# Minibinder variants against AP complex subunit sigma

The target is AP complex subunit sigma from Saccharomycetales.

Target sequence: MAIQFLLALNRQGKTRVSKWYVNASDEEKWKTESQVHKLICSRDHKNQSNFVQFQSRKLVYKRYAGLFFCFCIDVQDNELSYLESIRLLVEVLDSYFNNVCELDLVFNFYKVSEVIDEMFLSGEIEETSKDVILQRVQETAKLD

Starting binder: GEEEEEALEELRRMFRRFKKLRRRLRKEHKKNGDSEEAKKLKKEAKELYKRLRKMAAEYFDDFDDDFDDDDIDDLLR

Predicted complex (target, then binder):
Amino acid sequence: MAIQFLLALNRQGKTRVSKWYVNASDEEKWKTESQVHKLICSRDHKNQSNFVQFQSRKLVYKRYAGLFFCFCIDVQDNELSYLESIRLLVEVLDSYFNNVCELDLVFNFYKVSEVIDEMFLSGEIEETSKDVILQRVQETAKLD
Amino acid sequence: GEEEEEALEELRRMFRRFKKLRRRLRKEHKKNGDSEEAKKLKKEAKELYKRLRKMAAEYFDDFDDDFDDDDIDDLLR
């Protein structure tokens, strides 16, 4: 099972991370990102789940550090498994950047992309160990 | 050019200072809760973060400077 895309959006709708595992034009990506933002930012997070239908698929999302992290998954996919994947991603970023925040994603977007690429291959979760992911990302930084 | 690189380095230095203030705030919260020192550190970090975002908006076209105080309060909690 593979995610279609992964996004990190701020509350105002600015995209800080956009990773797509399906082919889409830039215009299609911008439209989709806007639609996702409108959908998840209007929700009452106290009284509604972290799962919402999106077109013919599902979005799994979680707010952290002023950002919404969002995965688009197939309707048959396990939402709780992908919610755990969001948690892992945030934990890795938090460890790497020492309490990650939005500006870390802006200033170091290439490194954020490397973390995601160590976790996912073609949209499928590939590595689930935080320590392994961090070690691989830190080794790449040294080689720069 | 070189002026742009120097400005980006200044942004990075300001960001490192912000991260230090945030670390001090977290330690103060852990030790003494929402003390007067914690409130002072939070105010300083919040103002520095706002300055950082405004300065960054000059160099990143997709960087929106319309930032809500509630968002930064959540970040510093």

All structures and binding changes here are computed, not measured.

## F to Y at position 15, D to E at position 74

In the starting template, binder F15 (helix 1) rests against target C101, L103, D104 and F107, while D74 (helix 3) forms a salt bridge with target R63.

The variant shows far better predicted binding and becomes the template. In a shifted pose, Y15 keeps most of that packing and hydrogen-bonds to target D104 and N108. E74 reaches target Y64 and A65, bonding to the A65 backbone. The added hydroxyl and longer acid may both help.

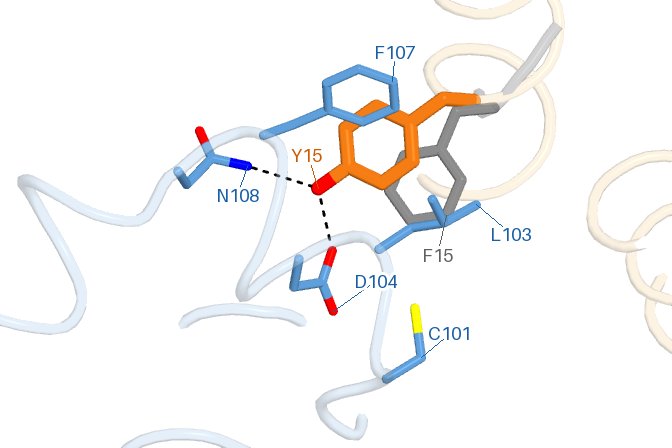
F to Y at position 15 beside target C101, L103, D104, F107 and N108, with the old side chain gray, the new one orange and target residues blue. The close-ups each come from a single predicted structure, whose polar contacts are dashed; the discussion ignores those that don't recur across predictions.

## L to F at position 52, E to M at position 74

Binder L52 (helix 2) touches target L103, and E74 bonds to the target's A65 backbone.

With these substitutions, predicted binding comes out weaker than for the template, which stays. The pose moves, F52 also reaches target F107, and M74 lies against target R63. Losing the backbone bond may outweigh the extra packing.

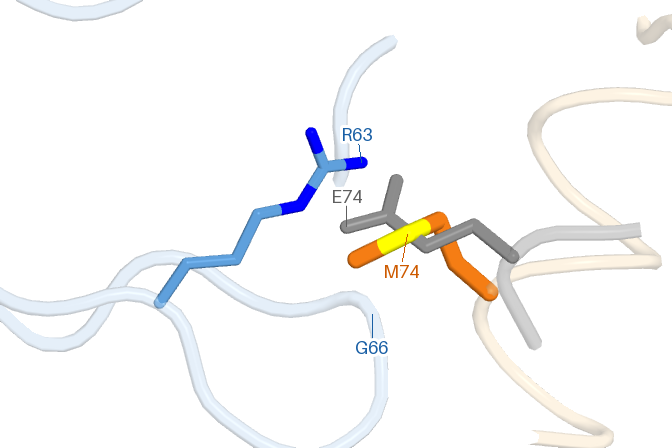
E to M at position 74 with target R63 and G66, the old binder overlaid on the new pose.

## F to K at position 63, D to V at position 68, D to E at position 71

In the binder's loop, F63 meets target E102 and L103, and D68 grazes target R11. D71 (helix 3) pairs with target R63 and contacts A65 and G66.

Predicted binding suffers badly, and the template stands. The variant cannot be placed reliably, so any cause is conjecture, though lysine seems a poor partner for nonpolar target L103.

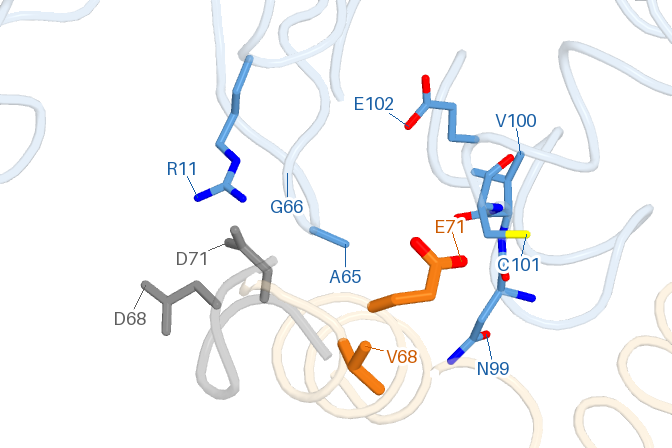
D to E at position 71 and D to V at position 68, overlaid on the earlier pose near target R11, A65, G66 and N99 to E102.

## A to V at position 56, E to D at position 74

Binder A56 (helix 2) sits against target L103, and E74 holds the target's A65 backbone.

The variant shows much poorer predicted binding and is dropped. The pose shifts, V56 meets target F107 instead, and D74 has no lasting contact. Aspartate may be too short, and valine may fit less well.

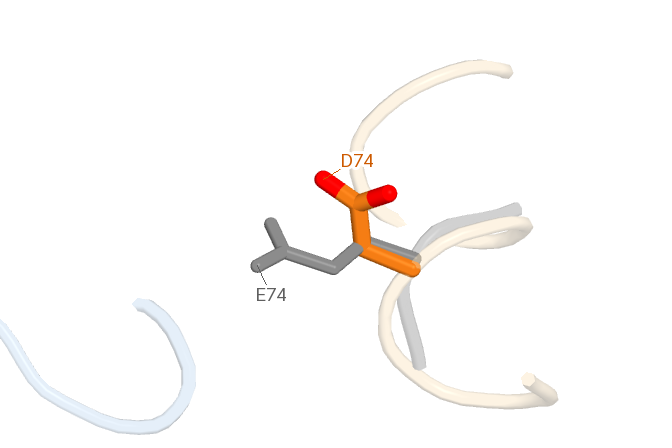
E to D at position 74, the old binder overlaid on the new pose, with no target residue near enough to draw.

## E to L at position 4, L to I at position 8, R to K at position 26

Along binder helix 1, E4 has no stable contact, L8 brushes target F107, and R26 hydrogen-bonds to target S95 and N99 while touching N98.

With these substitutions, modelled binding comes out far weaker, so the template remains. L4 and I8 make no steady contact, and K26 only skims target N98 and N99. Lysine probably cannot reproduce arginine's spread of hydrogen bonds.

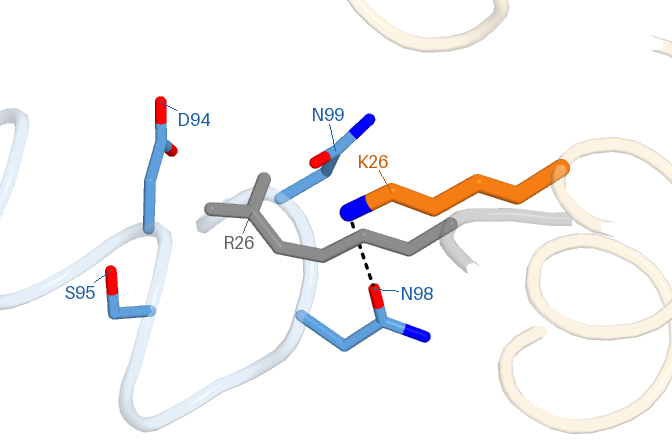
R to K at position 26 with target D94, S95, N98 and N99.

## R to Q at position 22, I to L at position 72

Binder R22 (helix 1) bonds to the backbone of target F97 and N99, touches N98 and pairs with D104. I72 (helix 3) has no regular target contact.

Predicted binding improves, and both substitutions enter the template. Q22 bonds to the backbone of target N98 and N99, while binder K19 takes over target F97 and D104. Glutamine may relieve competition between neighbouring positive charges. Contacts reveal no role for L72.

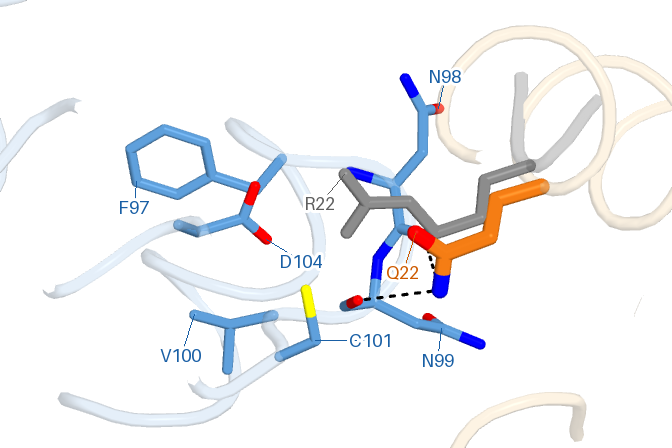
R to Q at position 22 with target F97 to C101 and D104.

## R to V at position 12, D to H at position 68

Binder R12 (helix 1) lies against target F107, and D68 now pairs with target R63.

The variant shows poorer predicted binding and is set aside. V12 no longer reaches the target, and H68 leans on target R11. Either the lost packing or the lost salt bridge could be responsible.

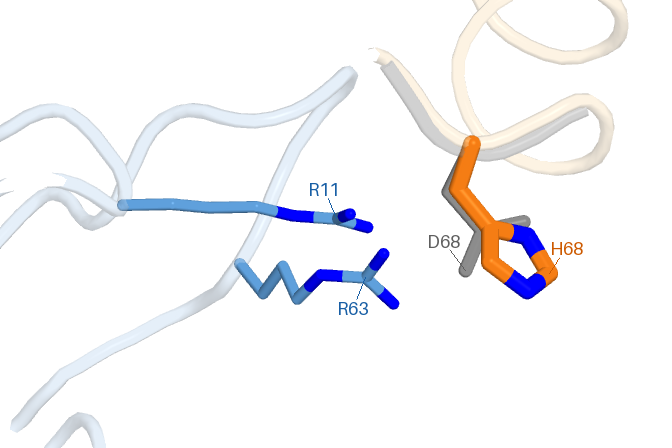
D to H at position 68 with target R11 and R63.

## Y to W at position 15, A to H at position 56

Binder Y15 packs against target L103, D104 and F107 and bonds to D104 and N108. A56 touches target L103.

With this pair, computed binding comes out far weaker than for the template, which is kept. W15 retains the packing but loses the bond to target N108, and H56 only grazes target L103 and V106. Both larger side chains may fit poorly.

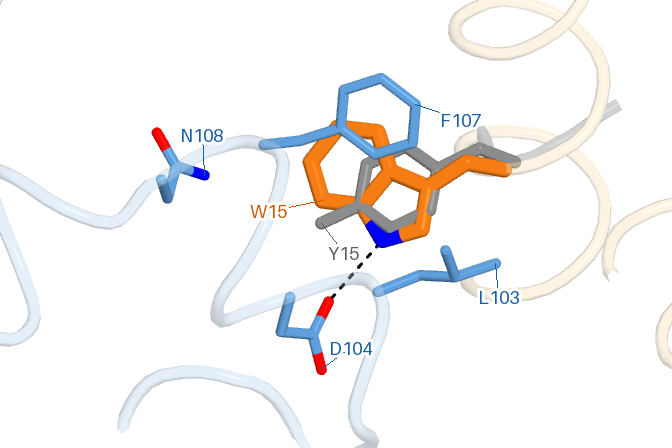
Y to W at position 15 with target L103, D104, F107 and N108.

## Y to W at position 15, F to H at position 63

Binder Y15 bridges target D104 and N108, and F63 covers target E102 and L103.

Predicted binding suffers heavily, leaving the template in place. W15 again misses target N108, and H63 trades its packing for a backbone bond to target Q12. Tryptophan is a repeated suspect, but is not tested alone.

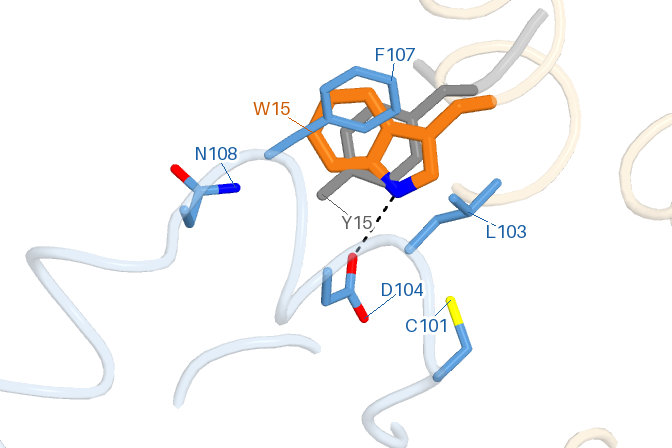
Y to W at position 15 with target C101, L103, D104, F107 and N108.

## F to M at position 18, R to M at position 23, R to E at position 53

On binder helix 1, F18 brushes target C101 and R23 rests on target N98. R53 (helix 2) pairs with target E102.

The variant shows better predicted binding and becomes the template. M23 still meets target N98, while M18 and E53 have no stable contacts. Elsewhere, binder D64 gains a backbone bond to target E102, and D71 pairs with target R11. The contacts do not clearly explain the gain, which may be indirect.

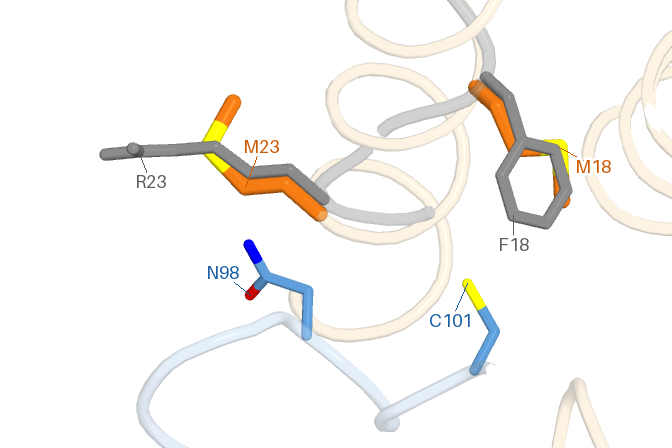
R to M at position 23 and F to M at position 18 with target N98 and C101.

## R to K at position 26, D to T at position 64

Binder R26 touches target N98 and bonds to N99. Loop residue D64 pairs with target R11, touches Q12 and bonds through its backbone to the similarly charged E102.

With these substitutions, predicted binding comes out weaker, and neither is kept. K26 turns to the target's D94 backbone. T64 bonds to target N10, Q12 and E102 but gives up the salt bridge. The new bonds apparently do not offset the losses.

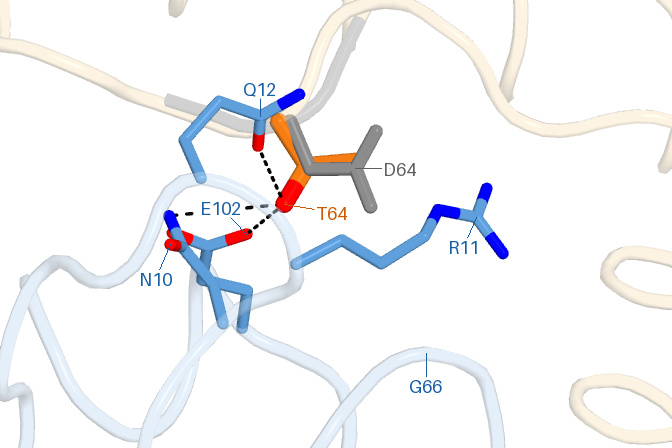
D to T at position 64 with target N10, R11, Q12, G66 and E102.

## D to S at position 62, F to M at position 67

In the binder's loop, D62 touches target K14 and bonds through its backbone to N10. F67 lies over target A65 and G66.

Predicted binding is essentially unaffected, and the template stays. S62 preserves both contacts, while M67 only skims target R11 and A65. Neither original side chain appears essential.

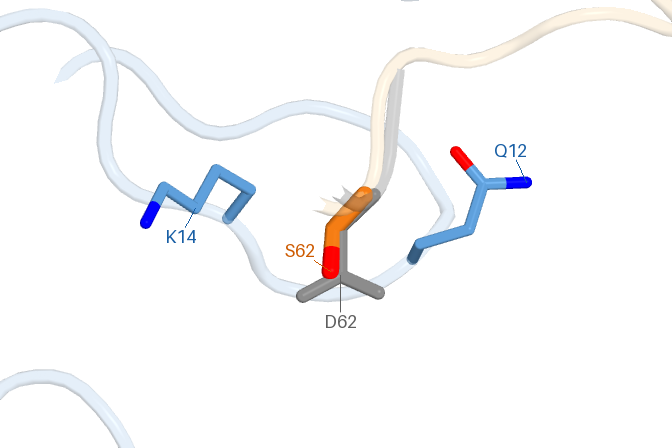
D to S at position 62 with target Q12 and K14.

## A to M at position 56, F to Y at position 60

Binder A56 touches target L103, and loop residue F60 covers target L103, V106 and F107.

The variant shows far poorer predicted binding and is discarded. M56 reaches target L103 and F107, but Y60 loses steady contact. Methionine may displace the ring, or the hydroxyl may not suit this nonpolar patch.

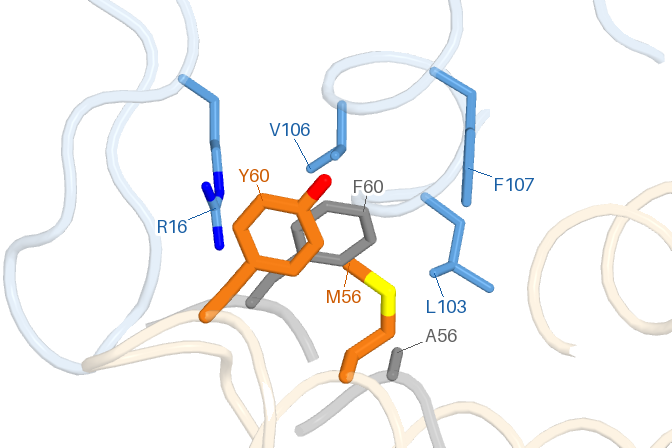
A to M at position 56 and F to Y at position 60 with target R16, L103, V106 and F107.

## Y to V at position 15, F to D at position 67

Binder Y15 contacts target L103, D104, F107 and N108, and F67 covers target A65 and G66.

With both rings replaced, modelled binding comes out far weaker, and the template holds. No trustworthy pose emerges. Valine lacks tyrosine's reach and hydroxyl, a plausible cause, though D67 may contribute.

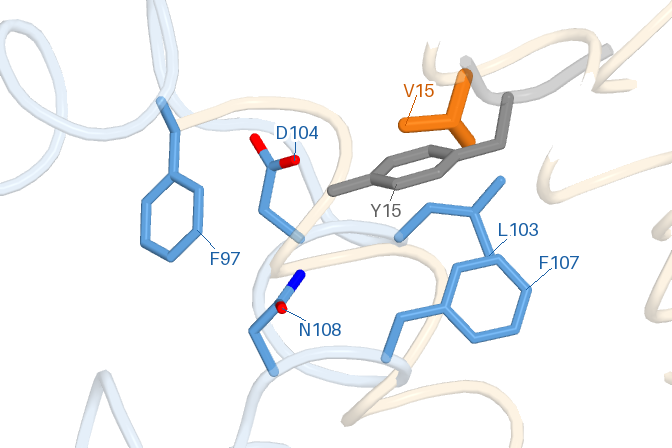
Y to V at position 15, overlaid on the earlier pose near target F97, L103, D104, F107 and N108.

## M to N at position 23, R to S at position 26, A to M at position 56

Binder M23 and R26 rest on target N98, R26 also bonds to target N99, and A56 meets target L103.

Predicted binding suffers greatly, so nothing carries forward. In a shifted pose, N23 bonds to target N98, S26 loses contact, and M56 merely brushes target V106 and F107. Serine is probably too short, and methionine may be too bulky.

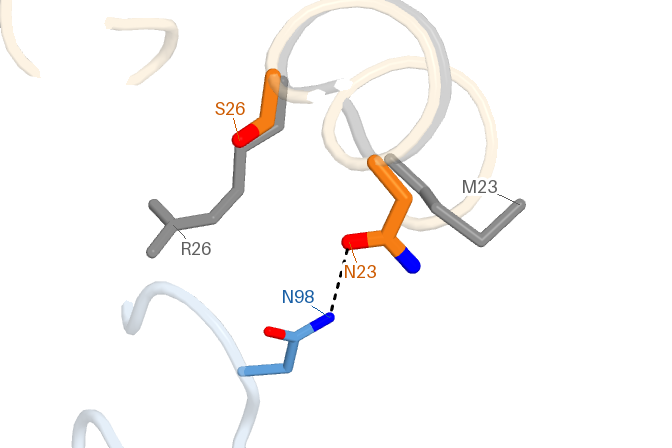
R to S at position 26 and M to N at position 23 with target N98, the old binder overlaid on the new pose.

## D to P at position 61, L to H at position 75

Binder loop residue D61 bonds through its backbone to target R16. L75 (helix 3) packs against target A65 and C101, with a backbone bond to N99.

The variant shows much poorer predicted binding and is not kept. P61 has no lasting contact, and H75 retains only target A65. Proline lacks a backbone NH and may distort the loop, while histidine is a polar replacement at a nonpolar site.

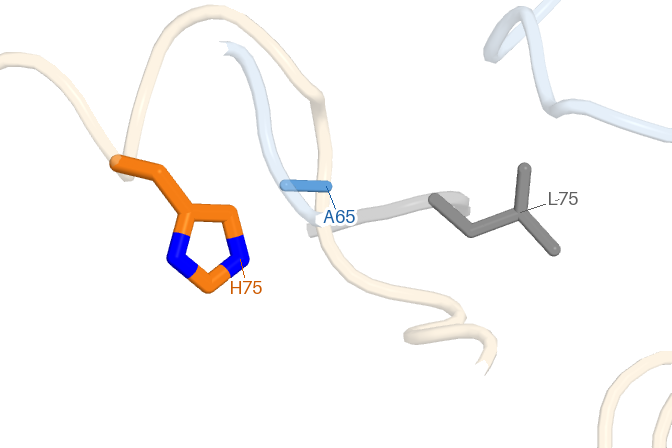
L to H at position 75 with target A65, the old binder overlaid on the new pose.

## A to S at position 56, D to E at position 71

Binder A56 sits against target L103, and D71 pairs with target R11 and R63.

With these substitutions, predicted binding comes out far weaker, and the template is retained. S56 hardly meets target L103, and E71 keeps only target R11. Serine's polarity or glutamate's extra length could be the cause.

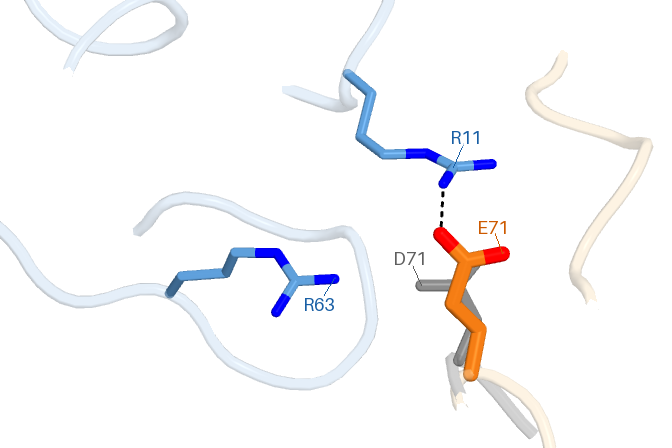
D to E at position 71 with target R11 and R63.

## The resulting design

The best design carries Y15, M18, Q22, M23, E53, L72 and E74. It has a confidently modelled interface and far better predicted binding than the starting binder.

Final binder: GEEEEEALEELRRMYRRMKKLQMRLRKEHKKNGDSEEAKKLKKEAKELYKRLEKMAAEYFDDFDDDFDDDDLDELLR

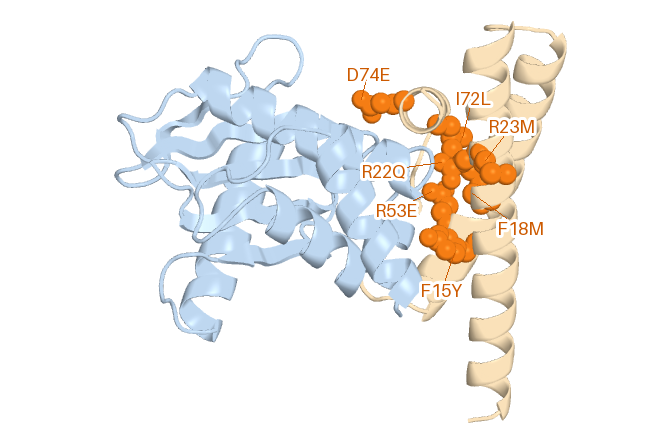
The final complex, with the target pale blue, the binder pale orange and substituted side chains as orange spheres.

## What the predictions favor

Every variant combines substitutions, so individual preferences are inferences.

The nonpolar patch of target L103, V106 and F107 favors binder L52, F60 and F63, with a small, nonpolar alanine at position 56. Binder Y15 suits its edge, packing while bonding to target D104 and N108.

The target's F97 to N99 stretch favors hydrogen-bond donors: binder K19, which also pairs with target D104, neutral Q22 and long R26. Target R11 and R63 favor acids, notably binder D64 and D71. Around target A65, the predictions favor glutamate at binder position 74 to reach the backbone and leucine at 75 for packing.

Binder positions 62 and 67 tolerate serine and methionine. The predictions argue against tryptophan or valine at 15, shorter side chains at 26, larger or polar ones at 56, proline at 61, and added polarity at 60, 63 or 75.